The binder, an antibody Fv, covers a patch of β-strands, neighbouring loops and helical edges on UPF0235 protein N825_01235 from Rhodospirillales.

Target sequence: MTPFKPAAGGITVAIRLTPKASRNAVGGIAAGLDAAGQPQAALKVMVTAVPEAGRANEALVKLLAKEWKVAKSSITLVAGATDRNKVLHVAGDTADLMARLNSPAPSPPIQNDPSGRSES

Starting design: VH: QITLKESGPTLVKPTQTLTLTCTFSGFSVSTDGVLASWIRQPPGKALEWLASIFHDDKKFNNPSLKSRLTVTKDTSKNQVVLTMTNMDPVDTATYYCARALFGENATDAFDIWGQGTLVTVSS VL: DIQMTQSPSSLSTSVGDRVTITCRASQDIGELLAWYQQKPGKAPKLLIYAADKLESGVASRFSGSGSGTDFTFTISSLQPEDVATYFCQQYVKFNFTFGQGTKLEIK

A model of the two together, with the target as the first chain:
Amino acid sequence: MTPFKPAAGGITVAIRLTPKASRNAVGGIAAGLDAAGQPQAALKVMVTAVPEAGRANEALVKLLAKEWKVAKSSITLVAGATDRNKVLHVAGDTADLMARLNSPAPSPPIQNDPSGRSES
Amino acid sequence: QITLKESGPTLVKPTQTLTLTCTFSGFSVSTDGVLASWIRQPPGKALEWLASIFHDDKKFNNPSLKSRLTVTKDTSKNQVVLTMTNMDPVDTATYYCARALFGENATDAFDIWGQGTLVTVSS
Amino acid sequence: DIQMTQSPSSLSTSVGDRVTITCRASQDIGELLAWYQQKPGKAPKLLIYAADKLESGVASRFSGSGSGTDFTFTISSLQPEDVATYFCQQYVKFNFTFGQGTKLEIK
Repeated sequence: MTPFKPAAGGITVAIRLTPKASRNAVGGIAAGLDAAGQPQAALKVMVTAVPEAGRANEALVKLLAKEWKVAKSSITLVAGATDRNKVLHVAGDTADLMARLNSPAPSPPIQNDPSGRSES
Repeated sequence: QITLKESGPTLVKPTQTLTLTCTFSGFSVSTDGVLASWIRQPPGKALEWLASIFHDDKKFNNPSLKSRLTVTKDTSKNQVVLTMTNMDPVDTATYYCARALFGENATDAFDIWGQGTLVTVSS
Repeated sequence: DIQMTQSPSSLSTSVGDRVTITCRASQDIGELLAWYQQKPGKAPKLLIYAADKLESGVASRFSGSGSGTDFTFTISSLQPEDVATYFCQQYVKFNFTFGQGTKLEIK
């Protein structure tokens, strides 16, 4: 089950956002339900930004644009502006985006860093 | 009931700038996930997509026409506006506005269209 | 740009017949294809989205299938009100493109 779906002009991504987290991070995939009560995988994302409308959403877009190496202008919040469960649209070639983003996250580079990411 | 209605001039001279307005009724142009689009159809020919604008003002233009096209949104009037410069007789067409809706249980396709407005470009 | 080619360009058949219209994309579009019906002097109406999903309120005699580059639209039993032009449209990426249309008439 994947949070990434083909959509017009790109893809959509189901997000579970945790604001006021200790750090900005992209987590693993969580099980959940959509608004109709059907199973829906979501990508867990943490941001340090406060949960004020707009601030956490801006931090989410900034983090994912950097993580996915896409322009911030290609990412649109299409559902859940005031809800921790959100849907983003990412504009671009659907096949390329699905292939790049609907893959296991790359492992962090090996280095002398004891703090490495702990979840996927 | 959700409706879209195009308005603007029906006759334009070559080289003039066309401005068309699409008025949304029954839902807001600022609704999360709404994509408003302009699409034209020359008489007897295929539909041609012109431009789109998301609820948050992100814009996309047909690359073959992009220097001629501006799409904007006026949320206070619940309207989307197309401006197309340097009109030519080959631009004679019926101009439609249409919407797509993204999000849960949405089709992502153009599920609501205006009635269209015929714009004739003639000397 | 992704070119969409429909076949046939026109079709004349009888009430009750099965109608099949095809659409070919110039490159792989997955399942991001819509079918529209357009009656003379009217705006297009969405019938099928995501290649095979029926739009709400659309009669069940309409169906779609296919993926990749080859798509089929079917009317299982033609009705008099189905006289129209039918268009496919890819929406995999911006510069959305439409097929040239198939004009359907009743004998």

All structures here are computed, so every effect on binding is a prediction rather than a measurement. H: and L: mark the binder's heavy and light chains, each numbered sequentially; residues without a prefix belong to the target. Each candidate modifies the current lead, initially the starting design.

## Candidate 1: CDR-H3 and CDR-L1

H:Asn105→Ser with L:Gly30→Met comes out ahead in the prediction and becomes the current lead. The serine gives up a marginal contact with Ala36, while the methionine reaches Pro6 and Thr94 from a position that had no lasting partner. This added nonpolar packing is the likelier cause, although neither substitution is tested alone.

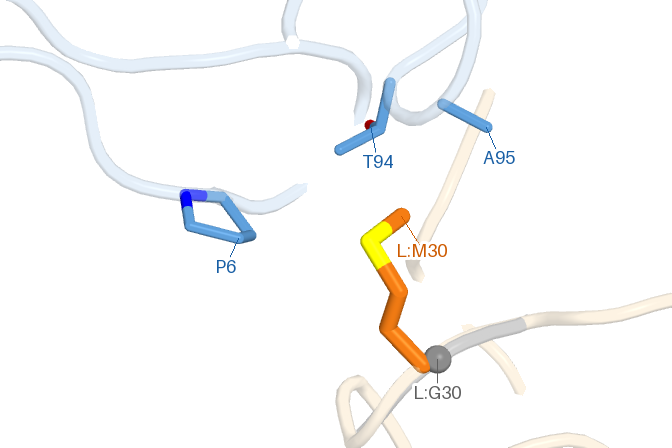
L:Gly30→Met beside Pro6, Thr94 and Ala95, with the old residue gray, the new one orange and the target's residues blue. Only one of the repeated predictions is pictured each time, with dashes for its possible hydrogen bonds; the text counts only contacts that most of the models share.

## Candidate 2: CDR-H3

H:Phe102→Leu with H:Asp108→Leu is predicted to destabilize the complex greatly, and the pair is dropped. In the lead, the phenylalanine lies against Ala8, Val78 and His89, while the aspartate touches Ala7 and Ala8 and hydrogen-bonds to the Ala8 backbone. Leucine supplies neither a broad ring nor a side-chain hydrogen bond, and the candidate cannot be placed reliably on the target.

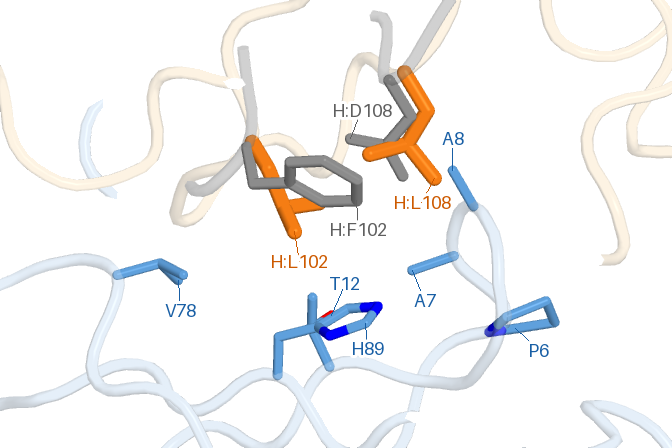
H:Phe102→Leu and H:Asp108→Leu near Ala7, Ala8, Val78 and His89.

## Candidate 3: CDR-L1

L:Glu31→Ser leaves predicted affinity essentially unchanged, so the lead stays. Neither side chain engages the target steadily. A backbone hydrogen bond between L:Val92 and Gly9 disappears at no evident cost.

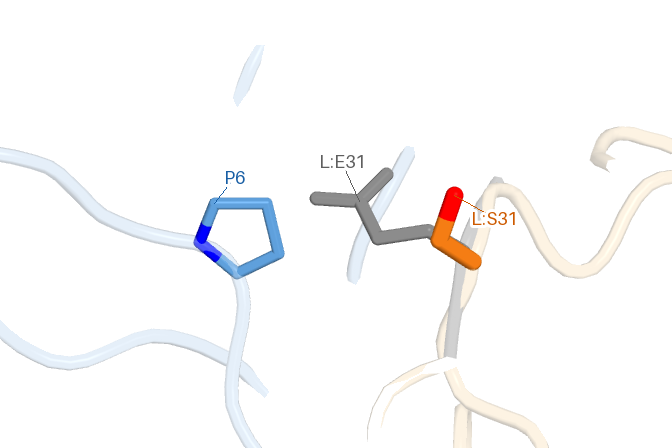
L:Glu31→Ser near Pro6.

## Candidate 4: CDR-L1

L:Leu32→Phe is expected to reduce affinity sharply and is not kept. The leucine fits against Pro6 and Ala7, whereas the variant has no dependable binding geometry. Both side chains are hydrophobic, which suggests that the ring is too bulky or rigid for this space.

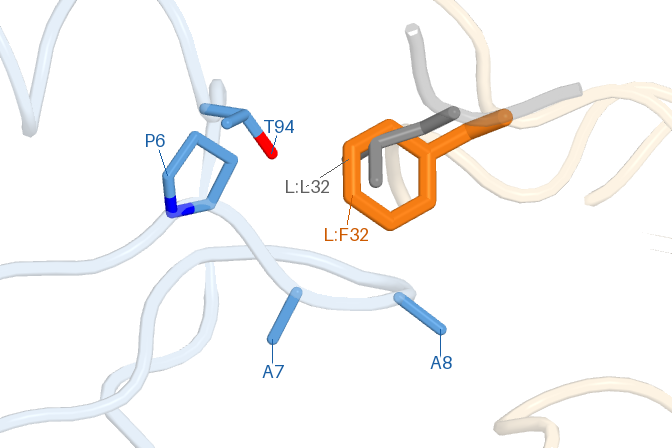
L:Leu32→Phe beside Pro6, Ala7, Ala8 and Thr94.

## Candidate 5: CDR-H2

For H:Phe54→Gly, the predicted effect is strongly negative, so the phenylalanine stays. Its ring covers the strand residues Thr76 and His89, and without it the model finds no convincing fit. Glycine removes that packing surface and may also loosen the loop.

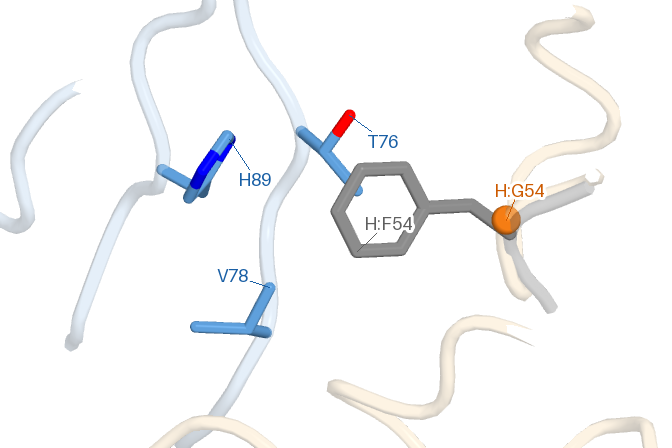
H:Phe54→Gly laid onto the lead's pose, with Thr76, Val78 and His89.

## Candidate 6: CDR-H3

H:Asp108→Ile comes out about level in the prediction and is not adopted. Isoleucine only grazes Ala8, giving up the aspartate's hydrogen bond and its contact with Ala7; the bond from L:Val92 to Gly9 also goes. The aspartate thus appears replaceable, which casts suspicion on the loss of H:Phe102 in candidate 2.

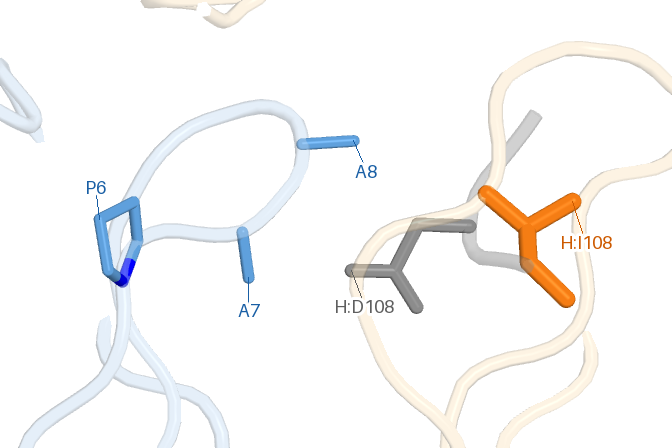
H:Asp108→Ile beside Pro6, Ala7 and Ala8.

## Candidate 7: CDR-H1 and CDR-H2

Combining H:Gly33→Thr and H:Lys58→Asn puts this candidate far behind in the prediction, and the lead stands. The glycine brushes Val78, while the lysine lies along Ser73, Ile75 and Thr76 and hydrogen-bonds to the Ile75 backbone. Threonine may crowd the strand, or asparagine may fall short of it; the modelled complex is too uncertain to say.

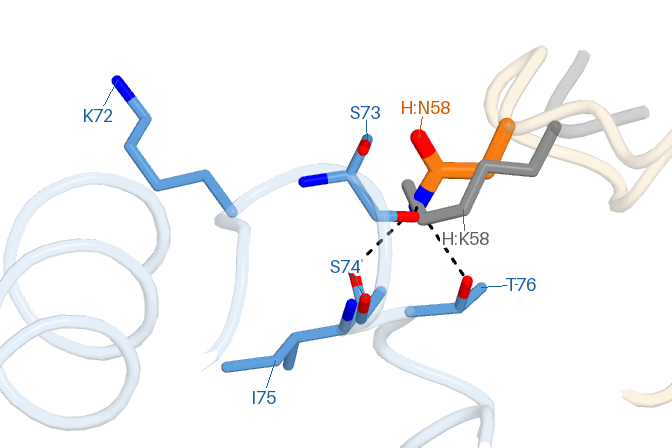
H:Lys58→Asn beside the target stretch from Lys72 to Thr76.

## Candidate 8: CDR-H3

H:Phe102→Arg with H:Asp108→Trp is expected to reduce affinity greatly and is discarded. No trustworthy arrangement replaces the old contacts around Ala8, Val78 and His89. Arginine would bring charge to a largely nonpolar patch, and tryptophan would add bulk beside Ala7 and Ala8, so either could be responsible.

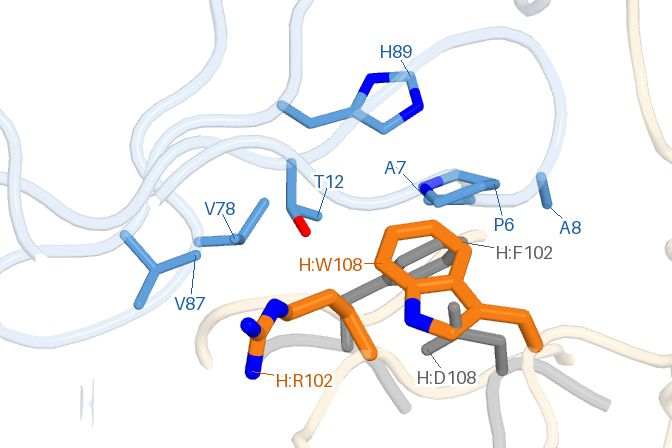
H:Phe102→Arg and H:Asp108→Trp near Ala7, Ala8, Val78 and His89.

## Candidate 9: CDR-H2 and CDR-L3

Together, H:Phe54→His and L:Phe94→Ser are predicted to destabilize the complex severely, and neither is retained. One original ring rests on Thr76 and His89, the other on Gly9. Smaller, more polar side chains probably cover these surfaces less well, though their placement is unresolved.

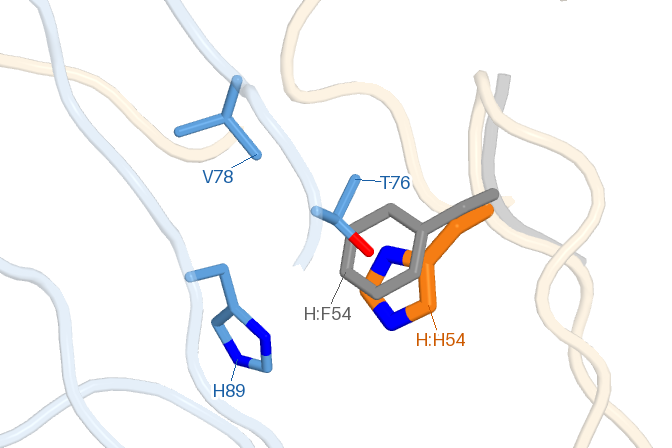
H:Phe54→His laid onto the lead's pose, with Thr76, Val78 and His89.

## Candidate 10: CDR-H2 and CDR-H3

The predicted effect of H:Phe54→Ser with H:Glu104→Ile is strongly negative, leaving the lead in place. The glutamate contacts Asp34 and Val87 and hydrogen-bonds to the Ala35 backbone, a bond that isoleucine's side chain cannot make. No clear binding mode emerges, but losing the H:Phe54 ring could suffice, as in candidate 5.

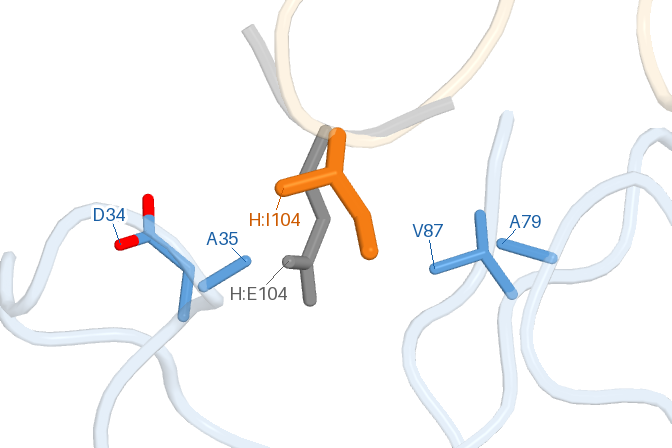
H:Glu104→Ile near Asp34, Ala35, Ala79 and Val87.

## Candidate 11: CDR-H2 and CDR-H3

H:His55→Arg with H:Asp108→Tyr comes out far behind in the prediction and is set aside. The histidine hydrogen-bonds to the Leu77 backbone and rests on Val78. Arginine may be too long to preserve that geometry, or tyrosine too large beside Ala8; there is no reliable complex to distinguish these explanations.

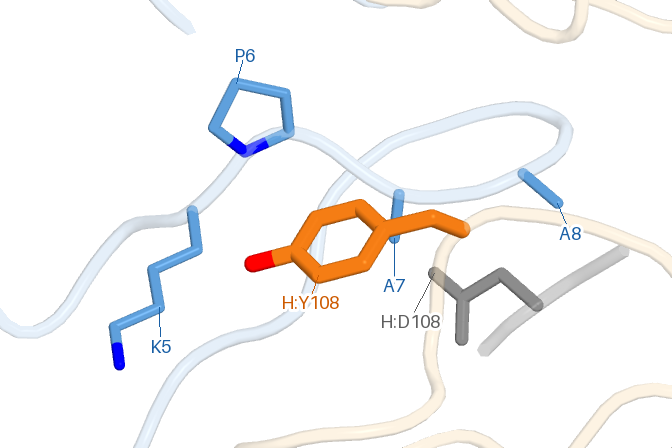
H:Asp108→Tyr beside Lys5, Pro6, Ala7 and Ala8.

## Candidate 12: CDR-H2 and CDR-H3

H:Phe60→Tyr with H:Ala106→Lys is expected to enhance affinity greatly, and this candidate becomes the current lead. Tyrosine sits against Ala91 just as phenylalanine does, and neither residue at H:106 holds a contact with the target. The pair adds a hydroxyl and a positive charge, but the contacts do not explain the gain.

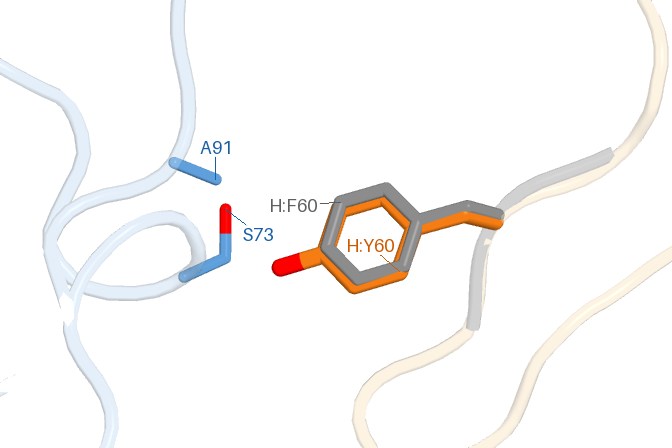
H:Phe60→Tyr near Ser73 and Ala91.

## Candidate 13: CDR-L3

L:Val92→Gly is predicted to stabilize the complex and is carried forward. Valine's packing on Thr94 and its backbone hydrogen bond with Gly10 give way to a backbone-to-backbone bond with Thr94. Elsewhere, L:Gln27 gains a hydrogen bond to Asp93, L:Asp28 meets Ala95 and H:Lys58 meets Thr76, while H:Asp108 leaves Ala7. Removing the side chain may let the light chain settle against the helix that includes Thr94.

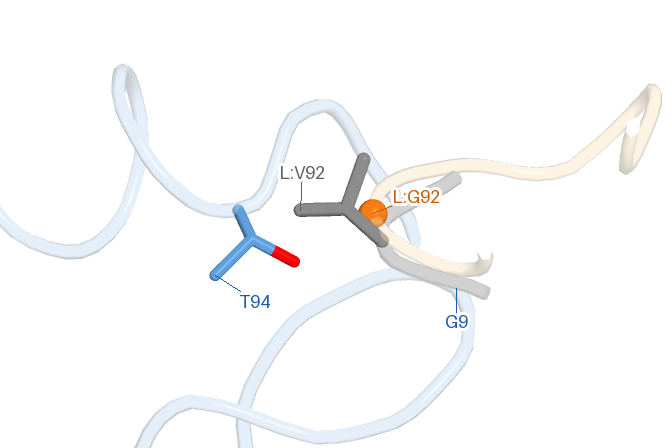
L:Val92→Gly beside Gly9 and Thr94.

## Candidate 14: CDR-H3 and CDR-L1

For H:Asp108→Leu with L:Gln27→Lys, the predicted effect is negative, so the lead is unchanged. Lysine replaces a hydrogen bond to Asp93 with salt bridges to Asp93 and Asp96, and H:Glu104 gains packing on Ala35. However, leucine loses the hydrogen bond to Ala8 and only skims that residue, and L:Asp28 leaves Ala95. Salt bridges often yield little once the cost of shedding water is paid, though neither substitution can be blamed separately.

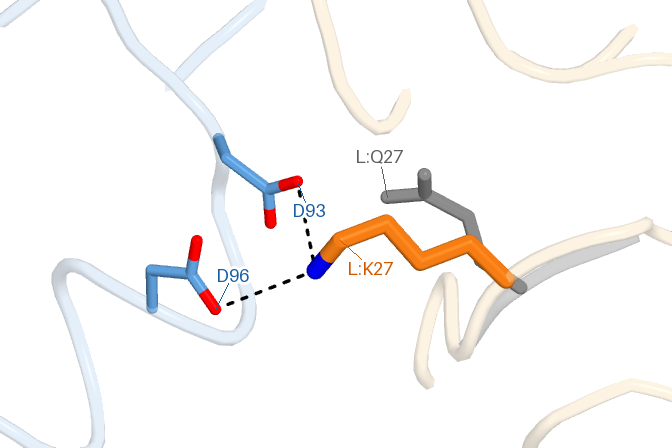
L:Gln27→Lys near Asp93 and Asp96.

## Candidate 15: CDR-L3

L:Gly92→Asn is expected to reduce affinity, so glycine remains. Asparagine keeps the hydrogen bonds to Thr94, packs against it and restores the Gly10 bond, while H:Asp108 regains Ala7. Yet L:Asp28 loses Ala95 and L:Met30 loses Met98. Like valine, asparagine may make local contacts at the expense of how CDR-L1 sits on the helix.

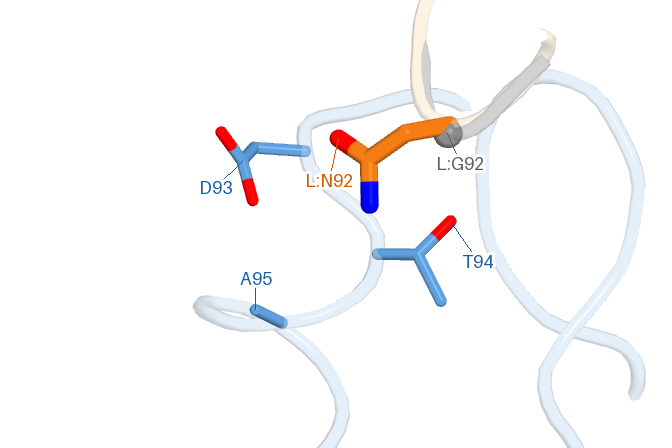
L:Gly92→Asn beside Asp93, Thr94 and Ala95.

## Candidate 16: CDR-H2 and CDR-H3

H:Lys58→Glu with H:Glu104→Phe is predicted to destabilize the complex greatly and is dropped. The original residues hydrogen-bond to the backbone at Ile75 and Ala35, respectively, and the variant's position on the target is uncertain. Glutamate cannot stand in for lysine as a donor, and phenylalanine has no polar group, so both bonds are plausibly lost.

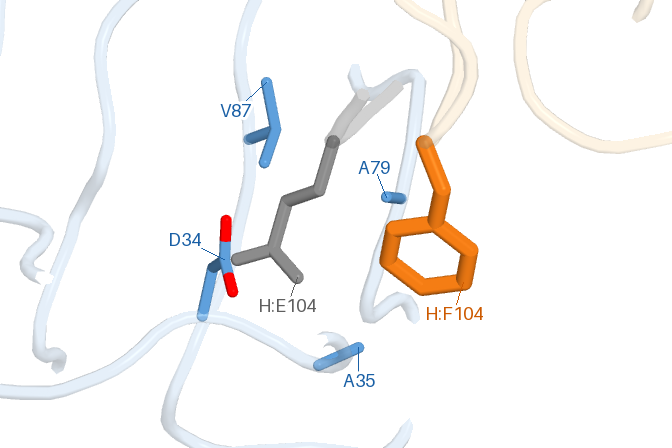
H:Glu104→Phe laid onto the lead's pose, with Asp34, Ala35 and Val87.

## Candidate 17: CDR-L1

L:Met30→Tyr with L:Glu31→Ser comes out behind in the prediction and is not kept. Tyrosine touches the same residues as methionine: Pro6, Thr94, Ala95 and Met98. Serine loses the contact that glutamate now makes with Pro6, while H:Lys58 leaves Thr76 and L:Asp28 leaves Ala95. The rigid ring may shift the fit, but the serine, neutral in candidate 3, could also matter in this setting.

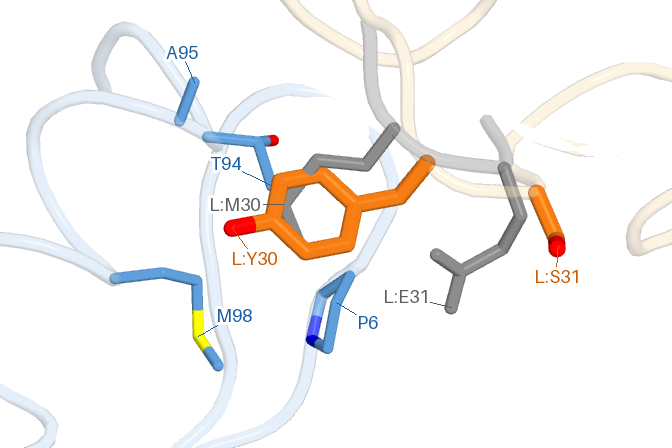
L:Met30→Tyr and L:Glu31→Ser near Pro6, Thr94, Ala95 and Met98.

## What this target wants

Candidate 13 is the best design overall, far ahead of the start in the prediction. It carries H:Phe60→Tyr, H:Asn105→Ser, H:Ala106→Lys, L:Gly30→Met and L:Val92→Gly.

Final design: VH: QITLKESGPTLVKPTQTLTLTCTFSGFSVSTDGVLASWIRQPPGKALEWLASIFHDDKKYNNPSLKSRLTVTKDTSKNQVVLTMTNMDPVDTATYYCARALFGESKTDAFDIWGQGTLVTVSS VL: DIQMTQSPSSLSTSVGDRVTITCRASQDIMELLAWYQQKPGKAPKLLIYAADKLESGVASRFSGSGSGTDFTFTISSLQPEDVATYFCQQYGKFNFTFGQGTKLEIK

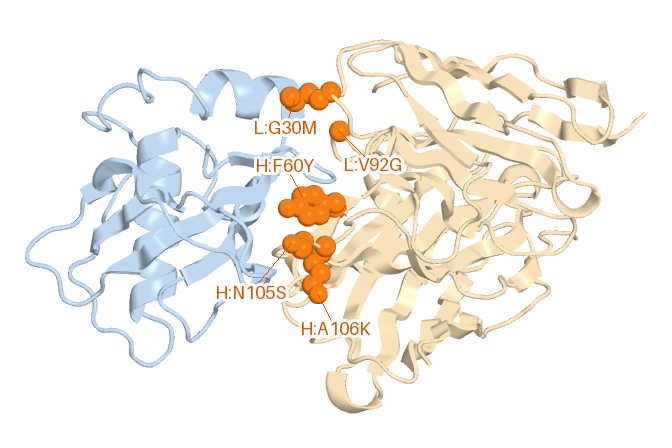
The final complex, with the target pale blue, the binder pale orange and side chains that differ from the start as orange spheres.

On the strands, the predictions favor hydrophobic rings over Thr76, Val78 and His89, supplied by H:Phe54 and, on evidence from paired substitutions, H:Phe102. They also favor keeping H:His55, H:Lys58 and H:Glu104, polar residues that bond to the target's backbone, although none is tested alone. H:Tyr60 and H:Lys106 are favored as a pair, while H:108 accepts aspartate or isoleucine.

Around Pro6 and the Thr94 helix, the predictions favor a flexible nonpolar side chain at L:30, leucine at L:32 and glycine at L:92. They argue against stripping the aromatic rings, disrupting the heavy chain's polar anchors, or adding bulk at L:32 or L:92. An extra contact at one position is best judged by what the rest of the interface gives up for it.